# Substitutions in a 66-residue minibinder against a PD(D/E)XK endonuclease domain-containing protein

Target, PD(D/E)XK endonuclease domain-containing protein: MNEFDKLNLSVNKKQGNLGVARAIYEYTKMGYTVLVPLSDSDKYDLVIDDGVMLKRVQVKTSRCKAKSYKSYTKTGYQVNLSTKGGNSTINTIRCREKSDYDILFVLLETGDCWSIPTEALGEAKHSIIVGATGPNAKYTEYKICKGYALTLES

Starting binder: RPKDPEEVARRLIDLLRRSLRRLSGSLAELLIEIVLEDPPSDPEVRREFRRVLRRFERVDRRRRRR

A model of the two together, with the target as the first chain:
């Protein structure tokens, strides 16, 4: 079952709202205080507080599977980093800037989540691939492991 | 270190109550559904989530009628 479909308890729900709700839940579970802005921002959706500093979080969701490569099924999802690309009244594409936010939170249609510090995004401007498998997969260390702390023994 | 389901639920109830007039009812509904995927075991906490949701629904109806 697609994650975006199984939480269809309200006809008003939108994919972006699901991403924000998931981020609030996951960061609360990690022990952060989550701050929800009263005003919308073009550059981030949430702020999290670890008790020492505040970090700005941009939330993205994706159901866009990466393009096929050669003779096998592609892995991972394309995540769009541009802003205002979804606003039909503005035909301007703005690439990601390193100062836009401190963390990118990603929710895929698979239900998997990542918390990627902006430093790890490096020079990426337009899009990244998240959720790929194999030795060249990126961002694997930033995947939020649902049972990770419950299954590890020191 | 992840917080247990009871602590997560308490913190999110507080967030929702403080944000009643700021968050949309659809966001609150989605958040509650996500919590209920790994629900707290205490039935009193689960009932409190349902009460909070009903308050958001009442606030949404008032906003639409204005």
């Amino acid at each position: 079952m697609n994650e975006f479909d199984k939480l269809n308890l309200s006809v008003n729900k939108k994919q972006g709202n699901l991403g924000v709700a998931r981020a609030i839940y996951e960061y609360t579970k990690m022990g952060y205080t989550v701050l929800v802005p009263l005003s919308d921002s073009d550059k981030y959706d949430l702020v999290i507080d670890d008790g020492v500093m505040l970090k700005r979080v941009q939330v993205k969701t994706s159901r866009c599977k990466a393009k096929s490569y050669k003779s096998y099924t592609k892995t991972g999802y394309q995540v769009n980093l541009s802003t205002k690309g979804g606003n039909s009244t503005i035909n301007t594409i703005r690439c990601r800037e390193k100062s836009d936010y401190d963390i990118l939170f990603v929710l895929l249609e698979t239900g998997d989540c990542w918390s990627i510090p902006t430093e790890a995004l490096g020079e990426a401007k337009h899009s990244i691939i998240v959720g790929a498998t194999g030795p060249n997969a990126k961002y694997t260390e930033y995947k939020i492991c649902k049972g990770y702390a419950l299954t590890l023994e020191s | 270190r992840p917080k247990d389901p009871e602590e997560v639920a308490r913190r999110l109830i507080d967030l929702l109550r403080r944000s009643l007039r700021r968050l949309s009812g659809s966001l609150a509904e989605l958040l509650i559904e996500i919590v209920l995927e790994d629900p707290p075991s205490d039935p009193e906490v689960r009932r409190e989530f349902r009460r909070v949701l009903r308050r958001f629904e009442r606030v949404d109806r008032r906003r639409r009628r204005r």

All structures and outcomes are computed rather than measured, with effects on binding inferred from how well each modelled interface rates.

(1) Ser26→Glu, Glu37→Arg and Asp38→Glu, all in binder helix 2, leave predicted binding about the same. Glu26 keeps the hydrogen bond to target Asn17 and reaches target Lys14. Glu38 gains a hydrogen bond to target Tyr25 and a salt bridge to target Lys29. Reversing the charge at 37 exchanges a salt bridge with target Arg22 for one with target Glu3, leaving a like charge nearby either way. The starting design remains the current lead.

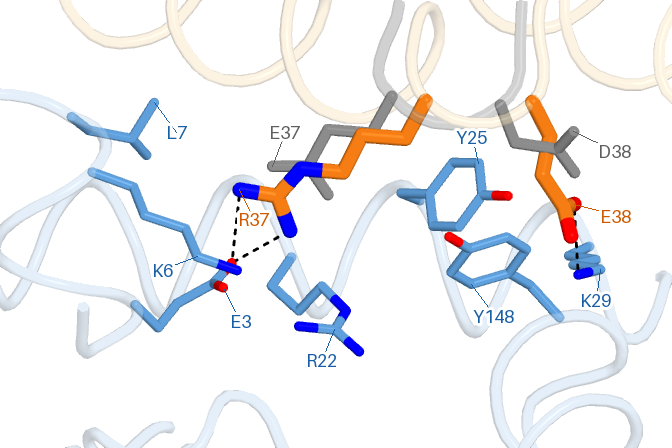
Glu37→Arg and Asp38→Glu, with old side chains in gray, new ones in orange and target residues, including Glu3, Arg22, Tyr25 and Lys29, in blue. Each close-up shows one of several predicted models, with close polar atoms joined by dashes; the text follows the consensus of the predictions, so the two can differ.

(2) The mutant with Glu33→Asn, Val35→Leu and Glu37→Gly ranks far lower. It cannot be placed reliably on the target. In the current lead, Val35 rests on target Tyr25 and Glu37 pairs with target Arg22, while Glu33 only grazes target Leu7. Altered packing or a glycine-weakened helix 2 could be responsible.

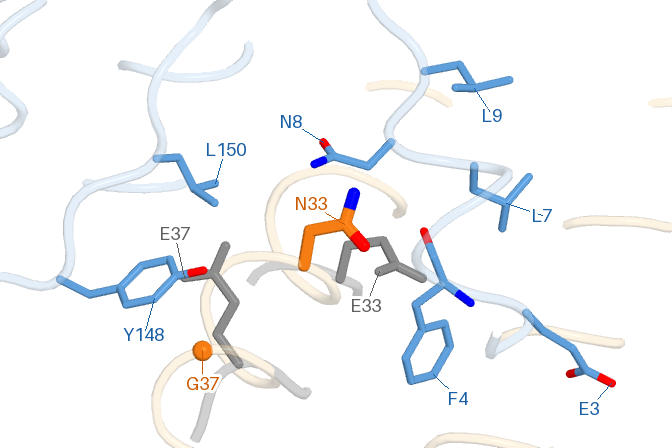
Glu33→Asn and Glu37→Gly, with target Glu3, Phe4 and Leu7.

(3) Ile34→Glu is expected to hurt binding. Ile34, in helix 2, lies against target Ala21, Arg22 and Tyr25, and the mutant has no dependable binding mode. Despite the nearby arginine, this site probably needs a nonpolar side chain, since burying a carboxylate costs it its hydration.

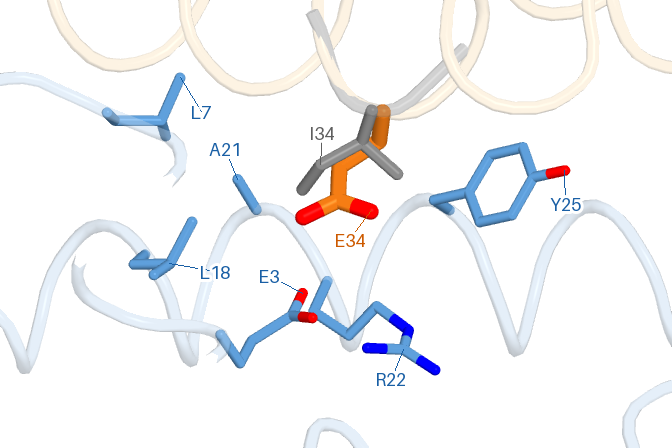
Ile34→Glu, with target Ala21, Arg22 and Tyr25.

(4) With Arg22→Trp, Leu31→Trp and Glu37→Tyr, predicted binding is much weaker. No trustworthy arrangement of the complex emerges. Leu31 normally fits against target Ala21, Ile24 and Tyr25, where tryptophan may be too large, but the mutant also replaces the side chains that meet target Leu38 and Arg22.

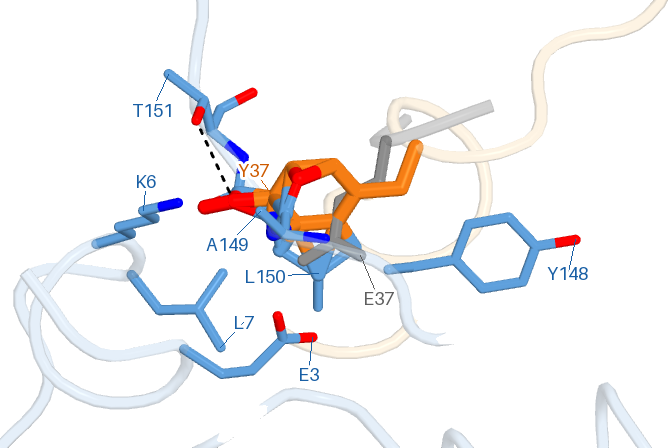
Glu37→Tyr, with target Glu3, Lys6, Leu7 and Tyr148.

(5) Arg1→His, Leu23→His and Val35→Gly together rank far lower. The binder's position becomes uncertain. Leu23, in the loop after helix 1, had covered target Val36, and Val35 had met target Tyr25. Losing these nonpolar contacts plausibly matters more than replacing the loosely engaged Arg1.

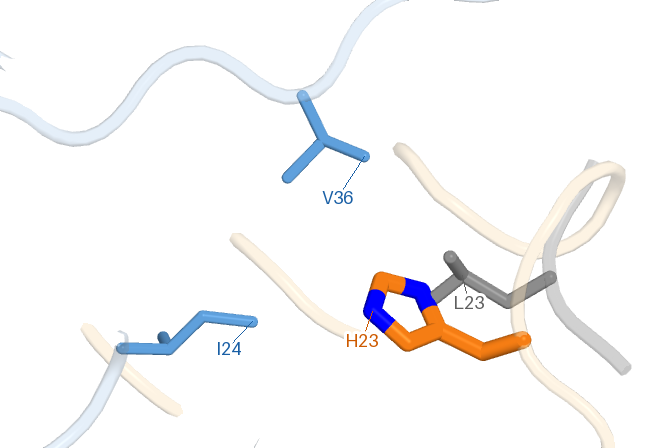
Leu23→His, with target Ile24 and Val36.

(6) Combining Val8→Gln, Arg22→Phe and Asp38→Lys is expected to hurt greatly. The model gives no credible placement. Glutamine puts a polar group where Val8 of helix 1 contacted target Tyr25 and Lys29, and phenylalanine replaces a flexible chain beside target Leu38. Their effects cannot be separated from the charge reversal at 38.

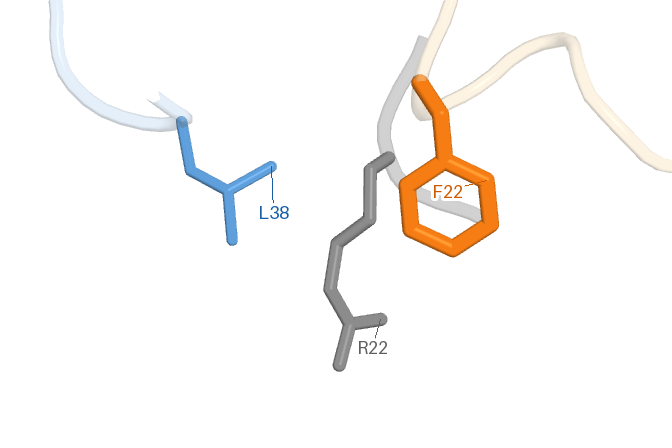
Arg22→Phe, with target Leu38.

(7) Ser19→Asn, Leu27→Ile and Asp38→Glu make predicted binding much stronger. Asn19 in helix 1 reaches target Val36, which serine did not, and the longer Glu38 forms a salt bridge with target Lys29. Ile27 in helix 2 keeps leucine's partners, target Asn17, Val20 and Ala21, perhaps with a better fit. Binder Leu23 also gains target Ile24, while Glu37 loses its salt bridge. Glu38 brought no net gain in mutant 1, so it may matter least. This mutant becomes the current lead.

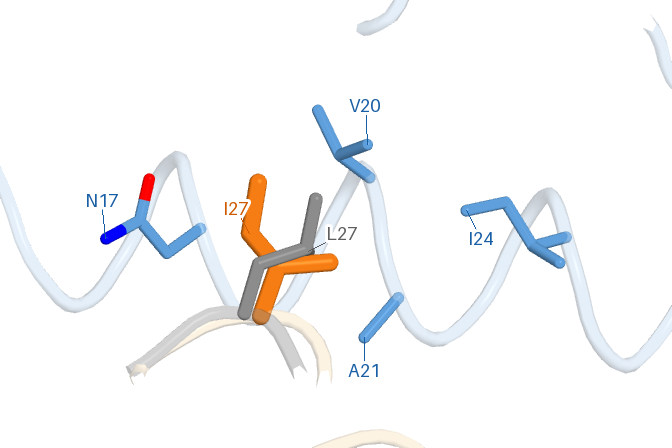
Leu27→Ile, with target Asn17, Val20, Ala21 and Ile24.

(8) Pro2→Ile, in the N-terminal loop, ranks higher. Proline hardly reached target Lys29 in the current lead, whereas Ile2 makes a backbone hydrogen bond with it and lies against target Gly31, taking both roles from binder Lys3. A freer backbone with a nonpolar side chain may settle better on the end of the target helix. Ile2 is carried forward.

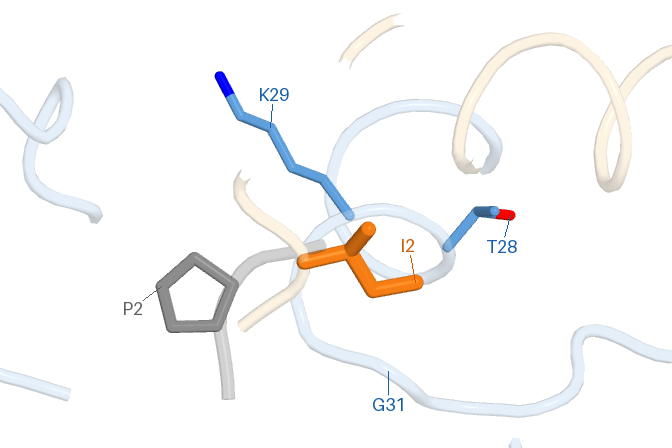
Pro2→Ile, with target Thr28, Lys29 and Gly31.

(9) Val8→Ile makes no appreciable difference to predicted binding. The larger side chain touches target Tyr25 as well as Lys29, and binder Glu37 regains its salt bridge with target Arg22. The site appears to accept either branched residue, and the current lead keeps valine.

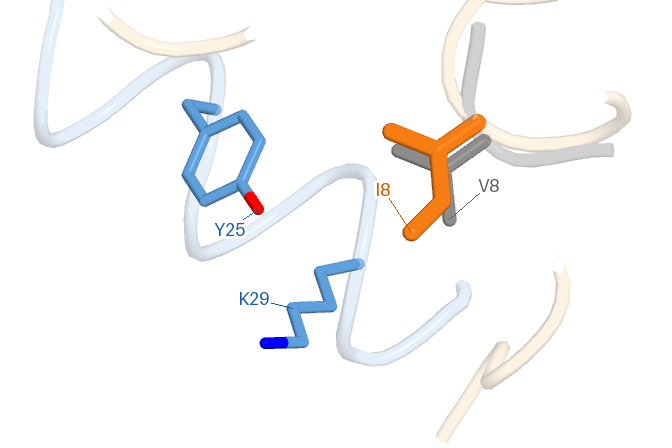
Val8→Ile, with target Tyr25 and Lys29.

(10) Predicted binding is far weaker with Arg1→Tyr, Arg11→Met and Arg50→His. The complex is not modelled with any certainty. Arg11 in helix 1 had rested on target Thr28, Arg1 sat near the like charge of target Lys29, and Arg50 in helix 3 had no lasting contact. These contacts do not identify a cause.

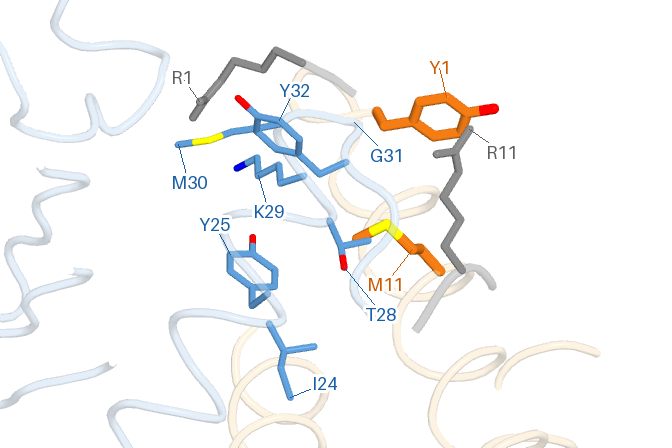
Arg1→Tyr and Arg11→Met, overlaid on the earlier design's pose, with target Thr28, Lys29 and Met30.

(11) The mutant carrying Arg1→Met, Arg22→Ile and Arg61→Ala ranks level with the current lead. Met1 replaces a like-charge approach to target Lys29 with packing against Lys29 and Met30. Ile22 keeps target Leu38 but loses Val36, and position 61 stays off the interface. Small gains and losses may cancel, and none of the substitutions is kept.

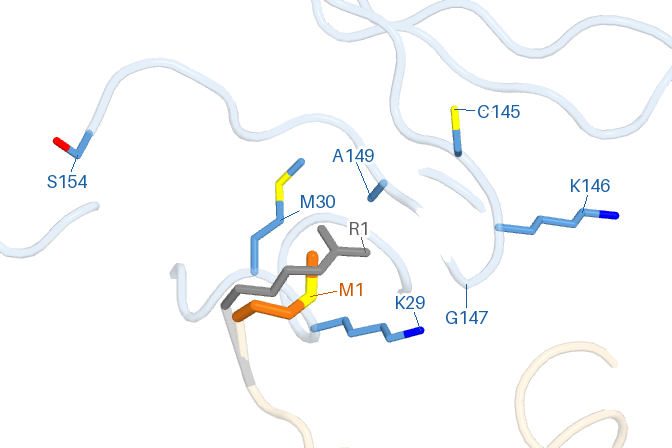
Arg1→Met, with target Lys29, Met30 and Ala149.

(12) Ile27→Leu, Glu29→Arg and Leu53→Val are expected to hurt considerably. Leu27 retains target Val20 and Ala21 but loses Asn17. Binder Arg22, Leu23 and Leu31 also lose target Val36, Ile24 and Tyr25, respectively. Positions 29 and 53 make no regular contact before or after. Read with mutant 7, this suggests that isoleucine's β-branched shape seats the binder better, although neither mutant isolates it.

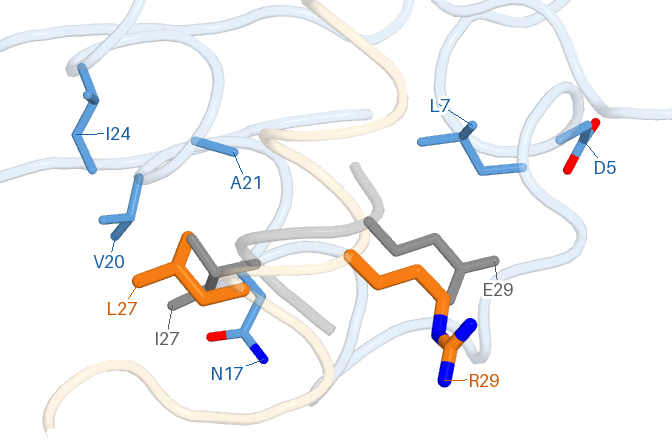
Ile27→Leu and Glu29→Arg, with target Asn17, Val20, Ala21 and Ile24.

(13) Arg1→Tyr, Leu15→Phe and Glu38→Arg give much weaker predicted binding. Tyr1 lies on target Met30, and Arg38 forfeits the salt bridge to target Lys29. Phe15 in helix 1 adds target Val36 to leucine's partners Ile24 and Val34, but binder Leu23 loses Ile24 and Val36. Tyr1 was also present in mutant 10, which makes it suspect, though its contact offers no explanation.

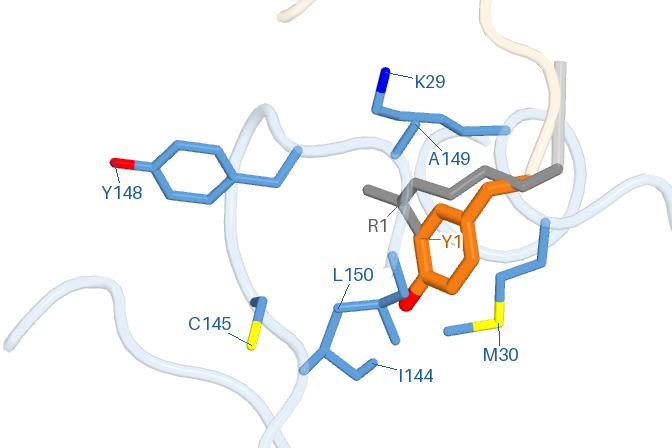
Arg1→Tyr, with target Lys29, Met30 and Tyr148.

(14) Leu30→Asn ranks lower. Leu30 in helix 2 spans target Asn17 and Leu18, while asparagine holds only Leu18. Binder Ser26 now packs against target Asn17 and Glu37 pairs with target Arg22, without making up the difference. Leucine's larger nonpolar surface and greater helix propensity probably suit this site.

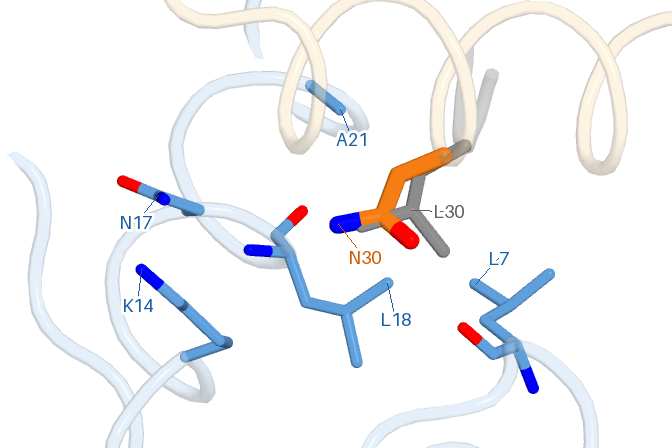
Leu30→Asn, with target Asn17, Leu18 and Ala21.

(15) With Leu15→Phe, Glu33→Arg and Arg50→Lys, predicted binding is essentially unchanged. Phe15 again reaches target Val36 while Leu23 loses Ile24 and Val36, apparently redistributing the packing. Arg33 newly meets target Phe4, and Lys50 forms a salt bridge with target Glu3. Phe15 can thus be tolerated and may not explain mutant 13 by itself. The current lead is retained.

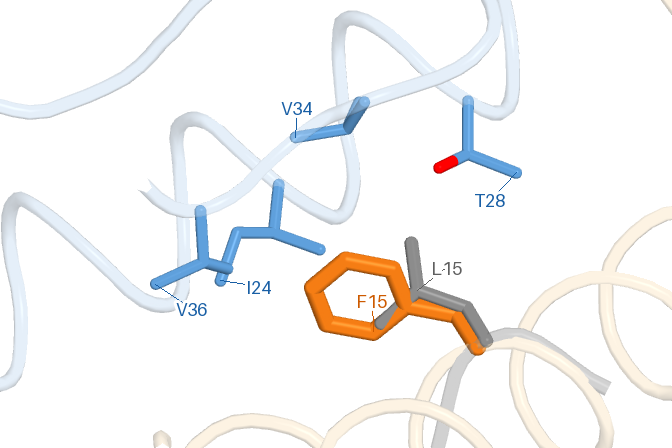
Leu15→Phe, with target Ile24, Val34 and Val36.

(16) Glu29→Lys, Glu38→Lys and Leu53→Val are expected neither to help nor to hurt. None of the new side chains engages the target consistently, and the salt bridge to target Lys29 disappears. The binder shifts, gaining contacts at target Asn17 and Ala21 and losing others at Ile24, Tyr25 and Val36. The salt bridge therefore seems dispensable, and the tolerance of Val53 and a basic residue at 29 points further to Leu27 in mutant 12. Nothing is carried forward.

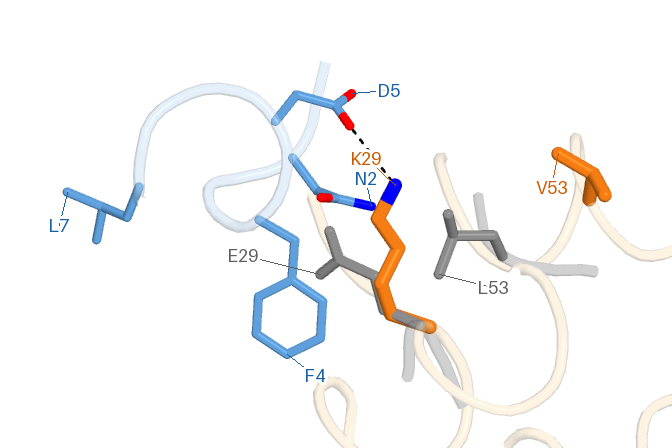
Glu29→Lys and Leu53→Val, with target Phe4, Asp5 and Leu7.

(17) Predicted binding is weaker with Ile2→Glu. Both the backbone hydrogen bond to target Lys29 and the contact with Gly31 are lost, and glutamate only brushes the lysine. As mutant 8 suggested, nonpolar packing seems to hold this loop in place, and an opposite charge does not replace it.

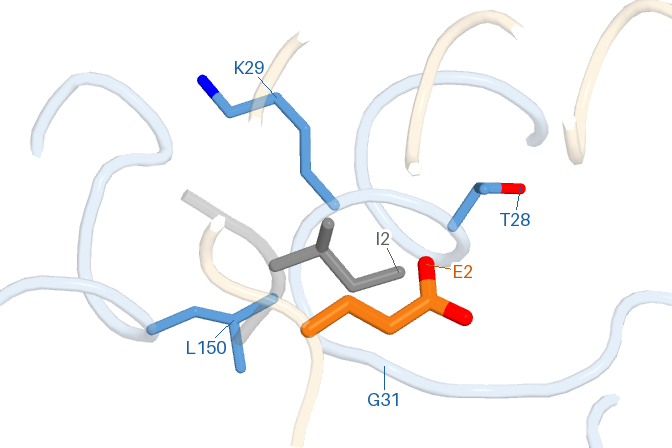
Ile2→Glu, with target Thr28, Lys29 and Gly31.

(18) Ile2→Gln, Glu29→Asn and Leu31→Met rank far lower. The binder shifts, and Gln2 touches target Lys29 but cedes the backbone hydrogen bond and the Gly31 contact to binder Lys3. Met31 keeps target Ala21 and Ile24 but loses Tyr25, binder Leu12 gains Ile24, and Asn29 stays clear of the target. The changes at 2 and 31 may both contribute.

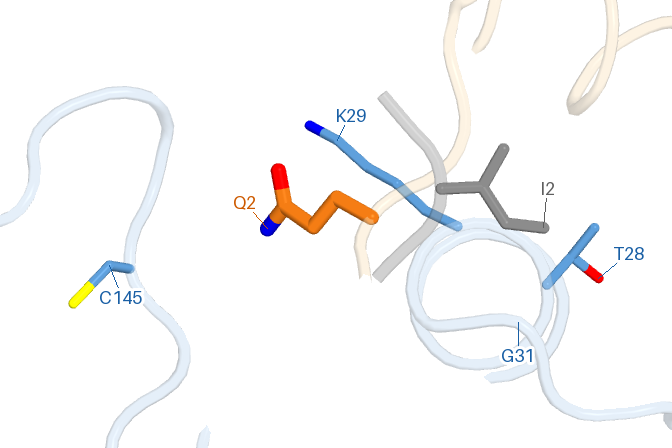
Ile2→Gln, with target Thr28, Lys29 and Gly31.

(19) Arg1→Ser, Val8→Ile and Pro39→Leu are expected to help. Ser1 removes the positive side chain beside target Lys29 and makes a backbone hydrogen bond with target Met30. Ile8 contacts target Lys29 as valine did, and Leu39, just past helix 2, grazes target Tyr25. Glu38 switches its salt bridge from target Lys29 to Arg22, approaching target Glu26, and binder Arg22 loses target Val36. Since Ile8 alone was neutral, Ser1 or Leu39 is the likelier source of the gain. All three are kept.

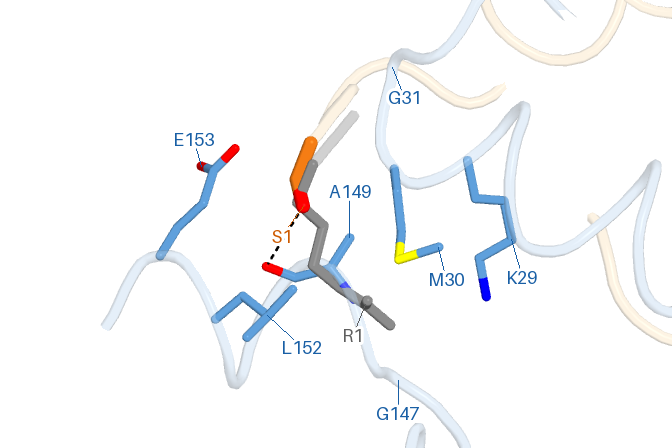
Arg1→Ser, with target Lys29, Met30 and Gly31.

Mutant 19 is the best design overall, ranking far higher than the start with a confidently predicted interface. It carries Arg1→Ser, Pro2→Ile, Val8→Ile, Ser19→Asn, Leu27→Ile, Asp38→Glu and Pro39→Leu.

Final binder: SIKDPEEIARRLIDLLRRNLRRLSGSIAELLIEIVLEELPSDPEVRREFRRVLRRFERVDRRRRRR

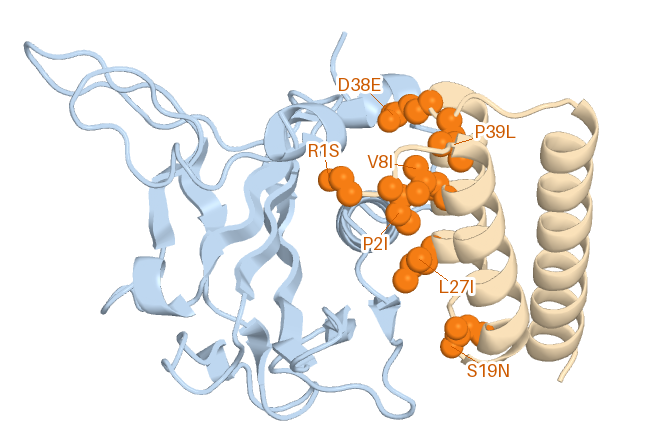
The final complex, with the target in pale blue, the binder in pale orange and side chains that differ from the start as orange spheres.

The predictions favor aliphatic side chains along the target helix from Asn17 to Met30. Binder Ile27, Leu30, Leu31, Ile34 and Val35 cover it from Asn17 to Tyr25, with Ser26 hydrogen bonding to Asn17. Ile8, Arg11 and Leu12 continue across target Tyr25, Thr28 and Lys29, while Leu15, Asn19, Arg22 and Leu23 cover target Ile24, Val34, Val36 and Leu38. At the N-terminus, the models favor isoleucine at 2, and perhaps a small residue at 1, with backbone hydrogen bonds to target Lys29 and Met30.

Single substitutions argue against glutamate at binder positions 2 and 34 and asparagine at 30. Combined substitutions, less conclusively, argue against leucine at 27, ring-bearing side chains at 1 and 22, and replacing Leu31 or Val35. Peripheral salt bridges come and go with little consistent effect, so the predictions favor preserving close nonpolar packing over adding charge pairs.